Q: The target is a leucine-rich repeat domain-containing protein from Bacteroides.

Target sequence: MIGCKYANCTGLSFLVFPKSLEYIGNYSFDGCSGLVNLYIGDNISYIGHCAFGHCANLEEVTLSENVASIQHNAFKESLNLRTIYCRSKNPPSVLEKHWHGSNKRSMNLYVPKGFSNRYKIQEGWRFFNIYEEDI

Starting minibinder sequence: DAKELILILDIYEVDPERKEKIVSLFKSGGISDEELFEAVQEAQERAGGSDEAFVENLARLIAELAERRR

Predicted complex (target, then binder):
Amino acid sequence: MIGCKYANCTGLSFLVFPKSLEYIGNYSFDGCSGLVNLYIGDNISYIGHCAFGHCANLEEVTLSENVASIQHNAFKESLNLRTIYCRSKNPPSVLEKHWHGSNKRSMNLYVPKGFSNRYKIQEGWRFFNIYEEDI
Amino acid sequence: DAKELILILDIYEVDPERKEKIVSLFKSGGISDEELFEAVQEAQERAGGSDEAFVENLARLIAELAERRR
């Protein structure tokens, strides 16, 4: 059981994910305002609805190379989120066309060298400020 | 505080009896959040991507810290 188990953990300052974990459930870490930097584990392919919603102090997220699907509102109301490192060569499927919770300043997206063009044409990603990084 | 340790052990699906033992050592040892963070990072570095090795390393490091406090 993964949904809502850890919601509103305001004192939670860091997360580590086992290699065996392949998905993060709906609302799993909703309201975890202690998180500032988030590294999504290497084998996680799916991030559920509102999984990191209302993470008010979250600034940076690193998505693994295996991430394939990000559900609606995964980062809803994470108003300080400014930077995403997406280590996947292929843009994950994102159900929300516009990222919720981000401030209106431009959001930065870093992707692997040679693959930014895939993101620039992909729904849900193409409106980021997209850079290539050796990640 | 044991909340972060409990969360980590839950996410790694550590057996309840083993989890209780590790958490008890953590509490009795007066281990700080900073010490836990460092132990988690060392356990992760040594694990080589093995979840079982991570849990074993973390348990050992917590026991060592608790022993120092006696």
């Amino acid at each position: 059981m993964i949904g809502c188990k850890y919601a509103n953990c305001t004192g939670l300052s860091f997360l580590v994910f086992p290699k065996s974990l392949e998905y993060i459930g709906n609302y799993s870490f909703d309201g975890c305002s202690g998180l500032v930097n988030l590294y999504i584990g290497d084998n996680i392919s799916y991030i559920g609805h509102c999984a990191f919603g209302h993470c008010a102090n979250l600034e940076e997220v690193t998505l693994s190379e295996n991430v394939a699907s990000i559900q609606h509102n995964a980062f809803k109301e994470s108003l300080n989120l400014r930077t995403i490192y997406c280590r996947s060569k292929n843009p994950p499927s994102v159900l929300e066309k516009h990222w919720h919770g981000s401030n209106k300043r431009s959001m930065n997206l870093y992707v692997p060298k040679g693959f930014s063009n895939r993101y620039k044409i992909q729904e849900g990603w193409r409106f980021f400020n997209i850079y290539e990084e050796d990640i | 505080d044991a909340k972060e340790l409990i969360l980590i052990l839950d996410i790694y699906e550590v057996d309840p009896e083993r989890k209780e033992k590790i958490v008890s050592l953590f509490k009795s040892g007066g281990i700080s959040d900073e010490e836990l963070f460092e132990a988690v990072q060392e356990a992760q570095e040594r694990a080589g991507g093995s979840d079982e090795a991570f849990v074993e390393n973390l348990a050992r490091l917590i026991a060592e810290l608790a022993e120092r406090r006696r």

A: All structures and outcomes here are computed predictions, and none has been tested by experiment.

Q: The starting design is the first template, and its placement on the target is too uncertain to assign contacts. Is it a worse binder after I8L/D51N, in its helices 1 and 4?

A: Yes, it is predicted to bind worse. The variant has no reliable placement either, so contacts cannot explain the loss, and neither mutation can be blamed alone.

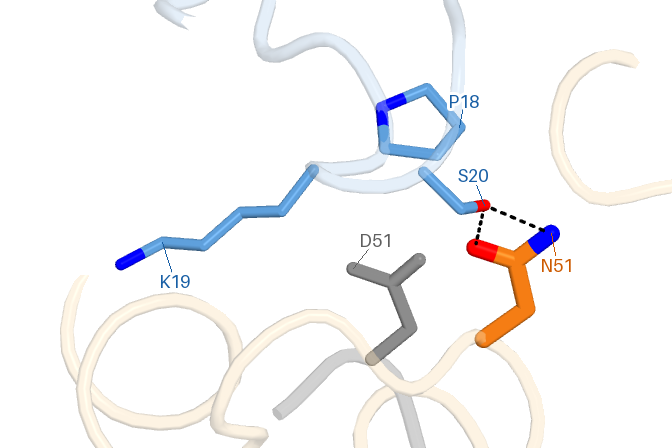
Binder mutation D51N, with the old side chain gray, the new one orange, and target P18, K19 and S20 blue. Only one of the repeated predictions is pictured each time, with dashes for its possible hydrogen bonds; a bond that most other predictions lack is treated as absent in the text.

Q: Is binding enhanced by D51F alone, replacing that same aspartate with an aromatic ring?

A: No, predicted binding is diminished. The binder's position remains unresolved, leaving no structural explanation, and D51 stays.

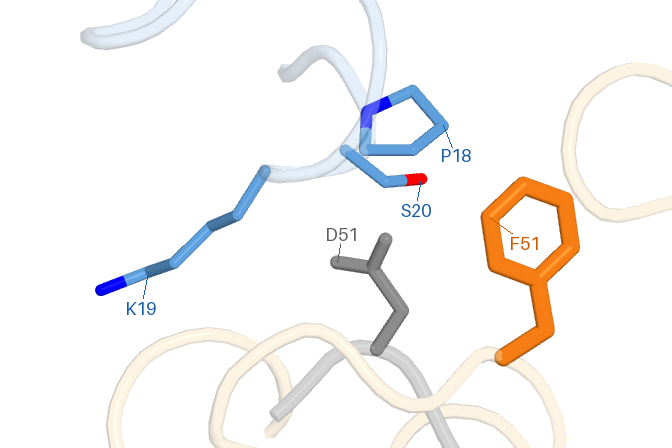
D51F with target P18, K19 and S20.

Q: Binder D10 in helix 1 and F37 in helix 3 also lack dependable contacts. Tell me whether D10L/F37L gains or loses affinity.

A: It loses predicted affinity. Neither leucine can be placed reliably against the target, and their effects cannot be separated.

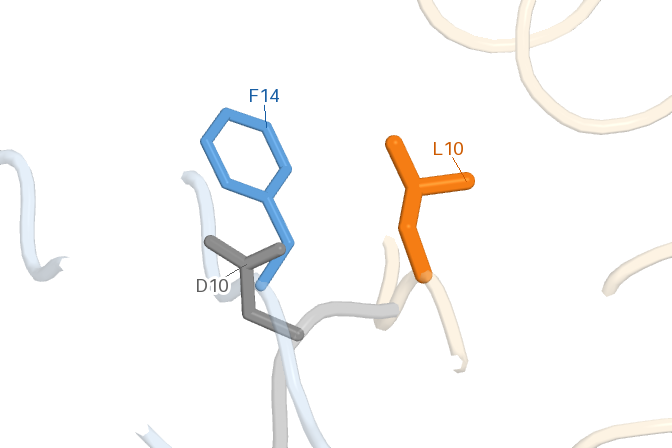
D10L with target F14, the old binder laid onto the new pose.

Q: What is your best estimate for Y12L, which removes a helix 1 ring whose partners are uncertain: does it strengthen, weaken or preserve binding?

A: It weakens binding, by this estimate. The ring may matter, but the variant offers no trustworthy arrangement to show why.

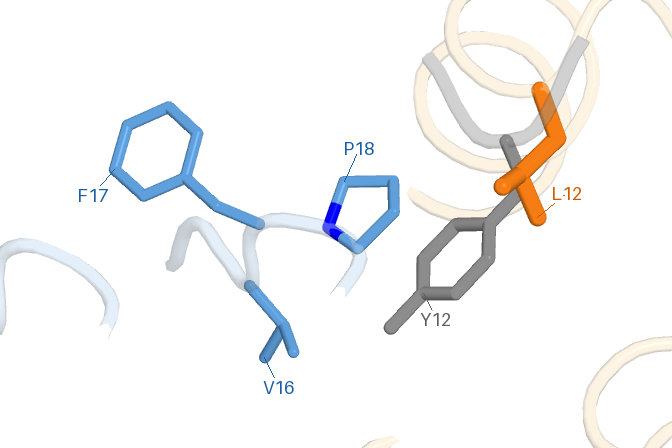
Y12L with target V16, F17 and P18.

Q: E4D shortens an acidic side chain in binder helix 1, again with no assignable contacts. Summarise the binding consequence.

A: Predicted binding is about the same, so the template stays. The variant does settle into a defined position, with D4 resting against target L12 and F14 and hydrogen bonding to the backbone and side chain of S13. Those contacts bring no clear gain.

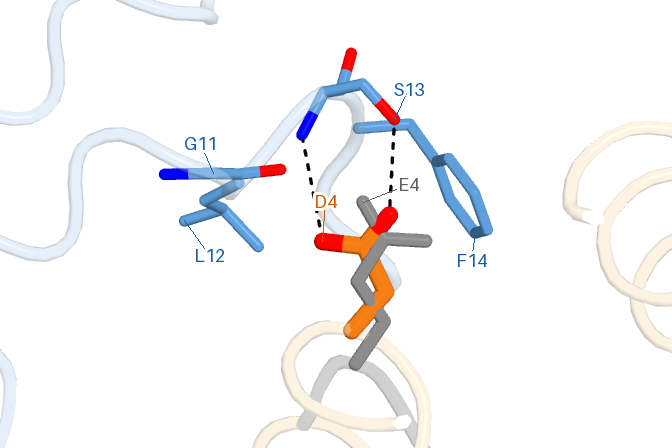
E4D with target G11, L12, S13 and F14.

Q: E4N swaps that same glutamate for a shorter, neutral amide. Is the result a worse binder than the template?

A: No, it is predicted to bind better, and it becomes the template. N4 lies against target L12 and F14 and hydrogen bonds to the backbone and side chain of S13. Aspartate makes the same contacts, so the advantage may come from losing the charge beside hydrophobic residues, or from the amide's ability to donate hydrogen bonds.

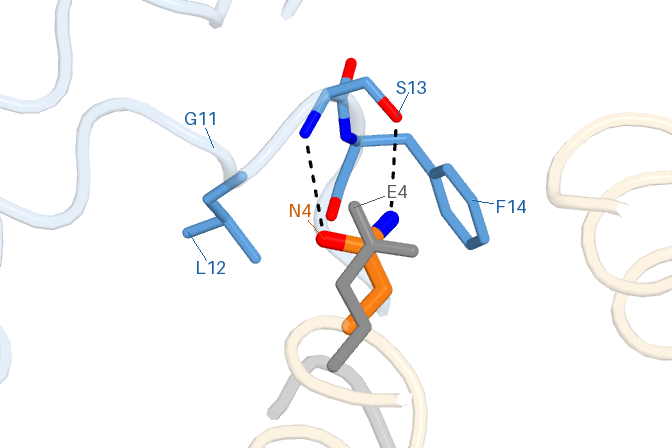
E4N with target G11, L12, S13 and F14.

Q: Along with those N4 contacts, the template has Y12 touching target V16, F17 and P18 and hydrogen bonding to the F17 backbone. Is binding enhanced by N4P/Y12H?

A: No, modelled binding is diminished. P4 touches only target F14, H12 only V16 and P18, and both positions lose their hydrogen bonds. Binder L7 gains target L15, while binder I8 loses V16. Proline's lack of a polar side chain or histidine's smaller ring could be responsible.

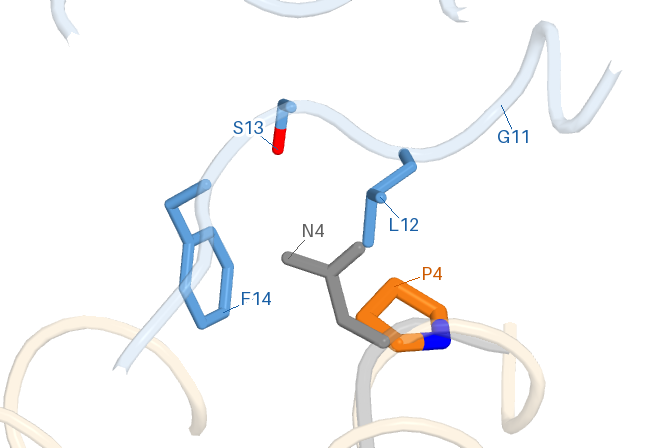
N4P with target G11, L12, S13 and F14.

Q: Y12L/Q44N changes that tyrosine together with binder Q44, which meets target V16 from helix 3. Does it gain or lose affinity?

A: It is expected to lose affinity, and the binder no longer has a dependable position. Leucine may be a poor substitute for a flat ring, consistent with Y12L earlier, though shortening Q44 could contribute.

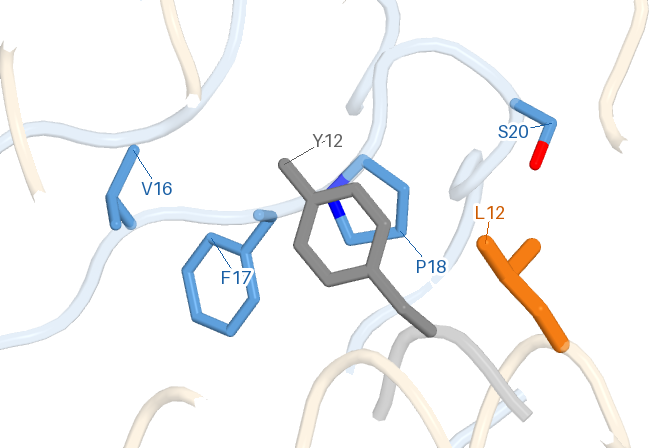
Y12L with target V16, F17, P18 and S20.

Q: Binder N4 bonds to target S13, while G49, in a binder loop, just grazes target K19. Would you estimate that N4Y/G49K strengthens, weakens or preserves binding?

A: It weakens binding greatly, by this estimate, and the placement becomes uncertain. Tyrosine may be too bulky for the asparagine's site, and lysine may strain the loop or repel target K19. The pair does not distinguish these possibilities.

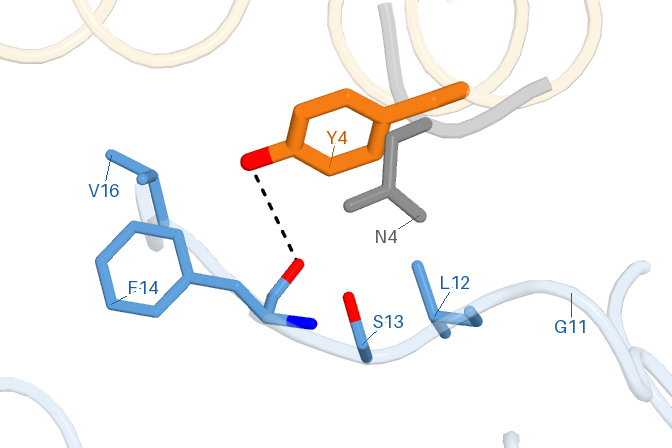
N4Y with target G11, L12, S13, F14 and V16.

Q: Y12E puts an acid where the binder's ring meets target V16, F17 and P18. Summarise the consequence.

A: Sharply reduced binding is predicted, with no reliable docking position. A likely reason is that a carboxylate is costly to take out of water, and this hydrophobic patch offers little in return.

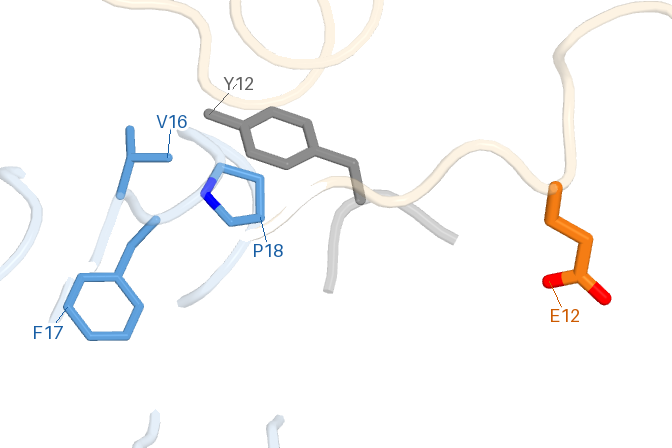
Y12E with target V16, F17 and P18, the variant laid onto the earlier design's pose.

Q: Binder I8, in helix 1, sits against target F14 and V16. Is the binder worse after I8V?

A: Yes, it is predicted to bind worse. V8 keeps target V16 but loses F14, although binder L7 picks up target L15. Valine is one carbon smaller and probably fills this space less well.

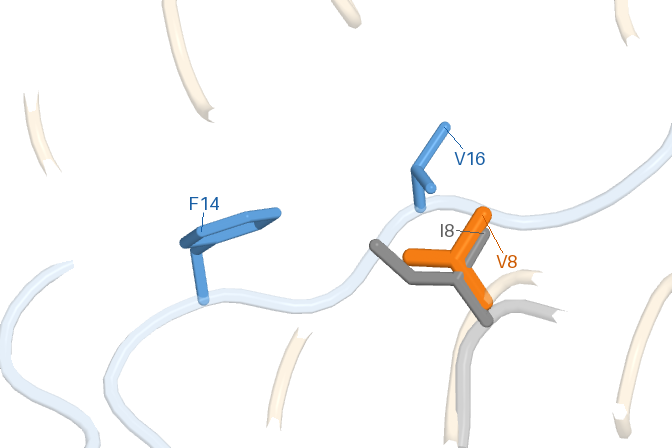
I8V with target F14 and V16.

Q: Binder K3, in helix 1, has no lasting target contact, while Y12 has its hydrophobic patch and its bond to the target F17 backbone. Is binding enhanced by K3I/Y12F?

A: Yes, it is enhanced in the prediction, and both mutations join E4N in the template. I3 reaches target G11, and F12 keeps V16, F17 and P18 without the hydrogen bond. Binder V40 loses target F14. The tyrosine hydroxyl appears dispensable, but the gain could come from the added contact, the more hydrophobic ring, or both.

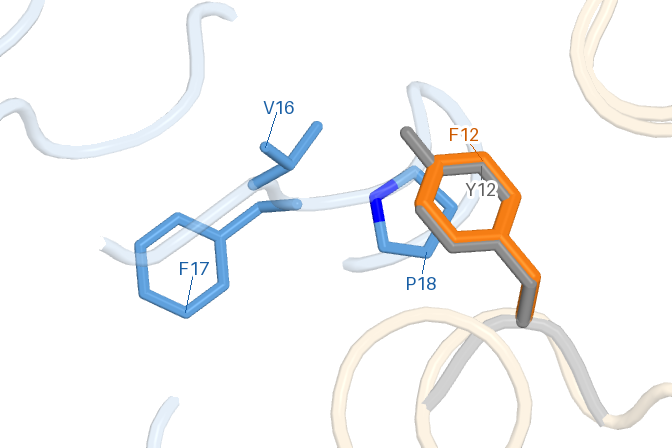
Y12F with target V16, F17 and P18.

Q: In this template, F37 touches target F14. Binder D51 lies against target P18 and K19, hydrogen bonding to the K19 and S20 backbone and the S20 side chain. Tell me whether F37P/D51N gains or loses affinity.

A: It loses a great deal of predicted affinity. P37 still meets target F14, but N51 only brushes P18, K19 and S20, without the hydrogen bonds. Binder L7, I11 and V40 gain target C9, F29 and F14, respectively, while binder I8 and I11 lose target V16 and I2. A carboxylate may suit that loop's hydrogen bond donors better than an amide, but proline could also distort helix 3.

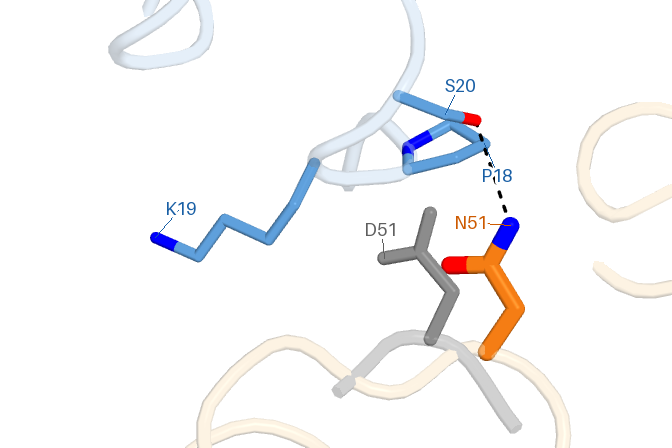
D51N with target P18, K19 and S20.

Q: Binder N4 now touches target F14 and bonds to the S13 and F14 backbone and the S13 side chain. By your best estimate, does N4S strengthen, weaken or preserve binding?

A: It weakens it, by this estimate. S4 still touches target F14, but keeps only the hydrogen bond to the S13 backbone. Contacts elsewhere shift just as with F37P/D51N. Serine is probably too short to reproduce the amide's bonding.

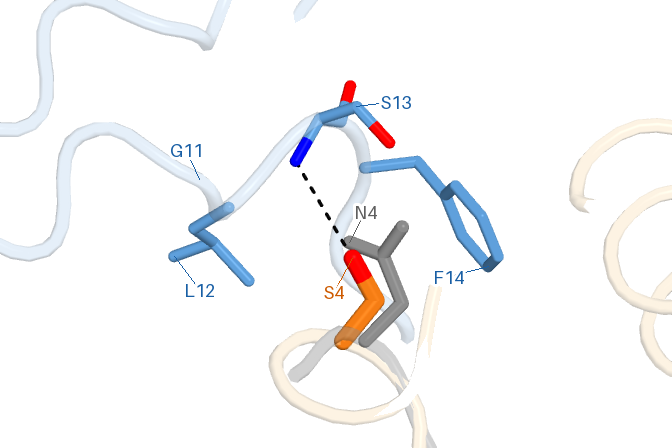
N4S with target G11, L12, S13 and F14.

Q: Binder I8 contacts target V16 in the current template. Summarise the binding consequence of I8F.

A: Computed binding is greatly reduced. F8 meets target F14 and L15 instead of V16, and binder V40 regains F14. With valine also unfavorable, this position seems to need isoleucine's particular size and shape.

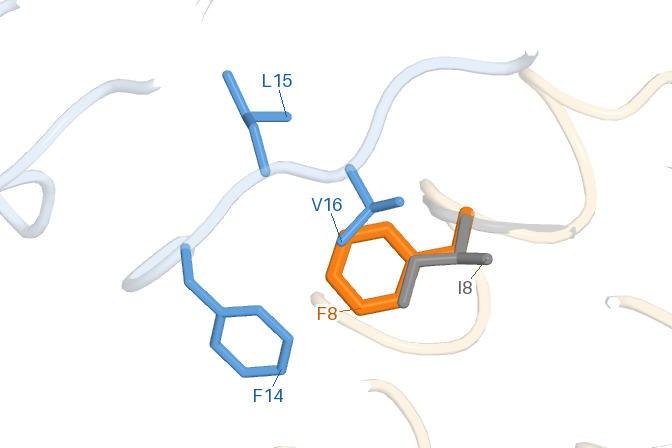
I8F with target F14, L15 and V16.

Q: F37Y adds a hydroxyl to the binder ring that rests on target F14. Does that make a worse binder?

A: No, it is predicted to bind about the same. Y37 keeps the F14 contact, suggesting that the hydroxyl is tolerated but adds little. The template retains F37.

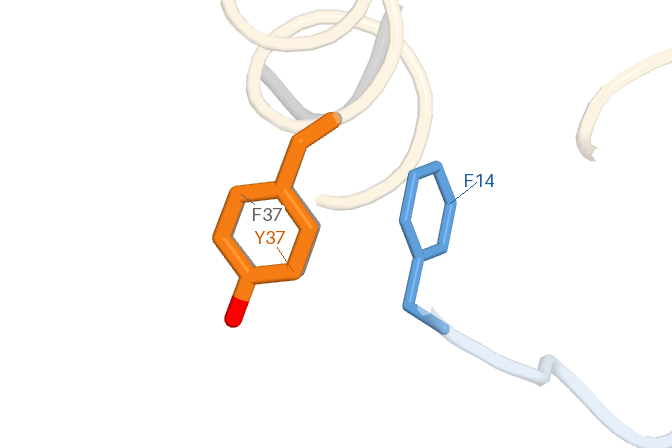
F37Y with target F14.

Q: Binder L7, in helix 1, touches target Y6, L12, L15 and F29. Is binding enhanced by L7V?

A: Yes, predicted binding is enhanced, and L7V enters the template. V7 keeps only target Y6 and L12, but binder I11 gains target F29 and binder Q44 gains target V16. The smaller side chain may let its neighbors settle more favorably, since its own contacts do not explain the gain.

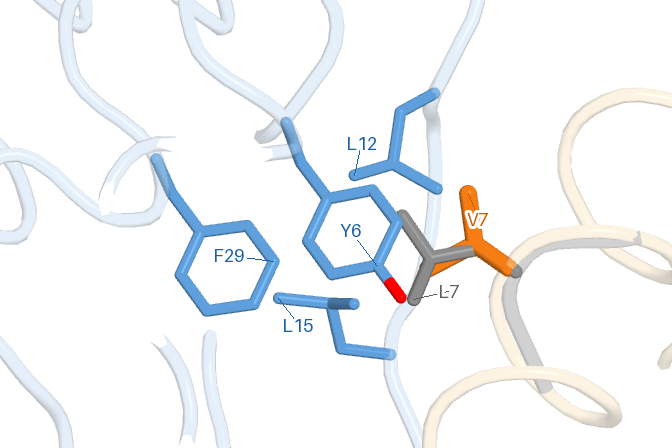
L7V with target Y6, L12, L15 and F29.

Q: Binder E38 in helix 3 and R70 at the chain's end make no consistent target contact. Does E38R/R70Q gain or lose affinity?

A: Neither; predicted affinity is essentially unchanged, and the template stays. R38 and Q70 do not engage the target either, which probably explains why their charges matter so little.

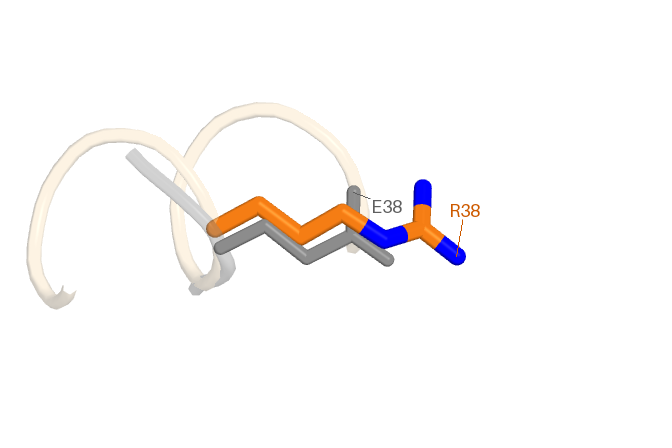
E38R, with no target residue close enough to draw.

Q: Which design is best overall?

A: The one carrying K3I/E4N/L7V/Y12F. It is predicted to bind far better than the start, with a confidently modelled interface.

Final sequence: DAINLIVILDIFEVDPERKEKIVSLFKSGGISDEELFEAVQEAQERAGGSDEAFVENLARLIAELAERRR

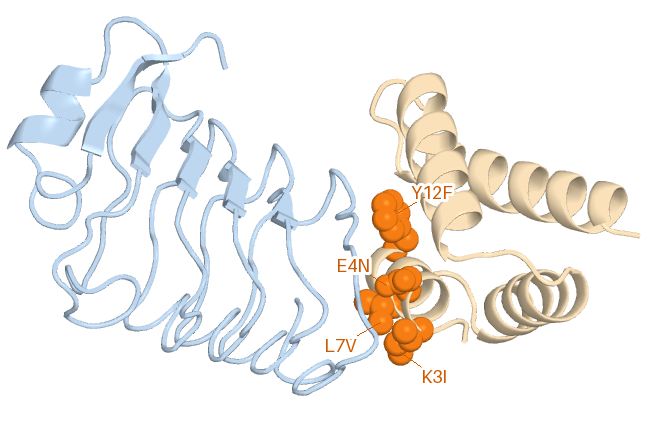
The final complex, with the target pale blue, the binder pale orange and side chains that differ from the start as orange spheres.

Q: What does this target want from a binder?

A: The predictions favor closely fitted hydrophobic side chains against the target's N-terminal loops, flanked by hydrogen bonds. On binder helix 1, I3 meets target G11, V7 meets Y6 and L12, I8 meets F14, I11 meets Y6, F17, P18 and F29, and F12 covers V16 through P18. Binder L36 and F37 add to the packing around target F14, and binder V40, Q44 and F54 surround target V16.

Within the binder, they favor valine over leucine at 7, isoleucine at 8, and phenylalanine or tyrosine at 12 and 37. For hydrogen bonds, they favor a neutral asparagine at 4, facing target S13 and F14, and aspartate at 51, facing target K19 and S20, although the evidence at 51 comes partly from paired mutations.

They argue against a smaller or aromatic residue at binder position 8, leucine or an acid at 12, and serine at 4. Proline in the contacting helices and tyrosine at 4 also look unfavorable, though each appears only alongside another mutation.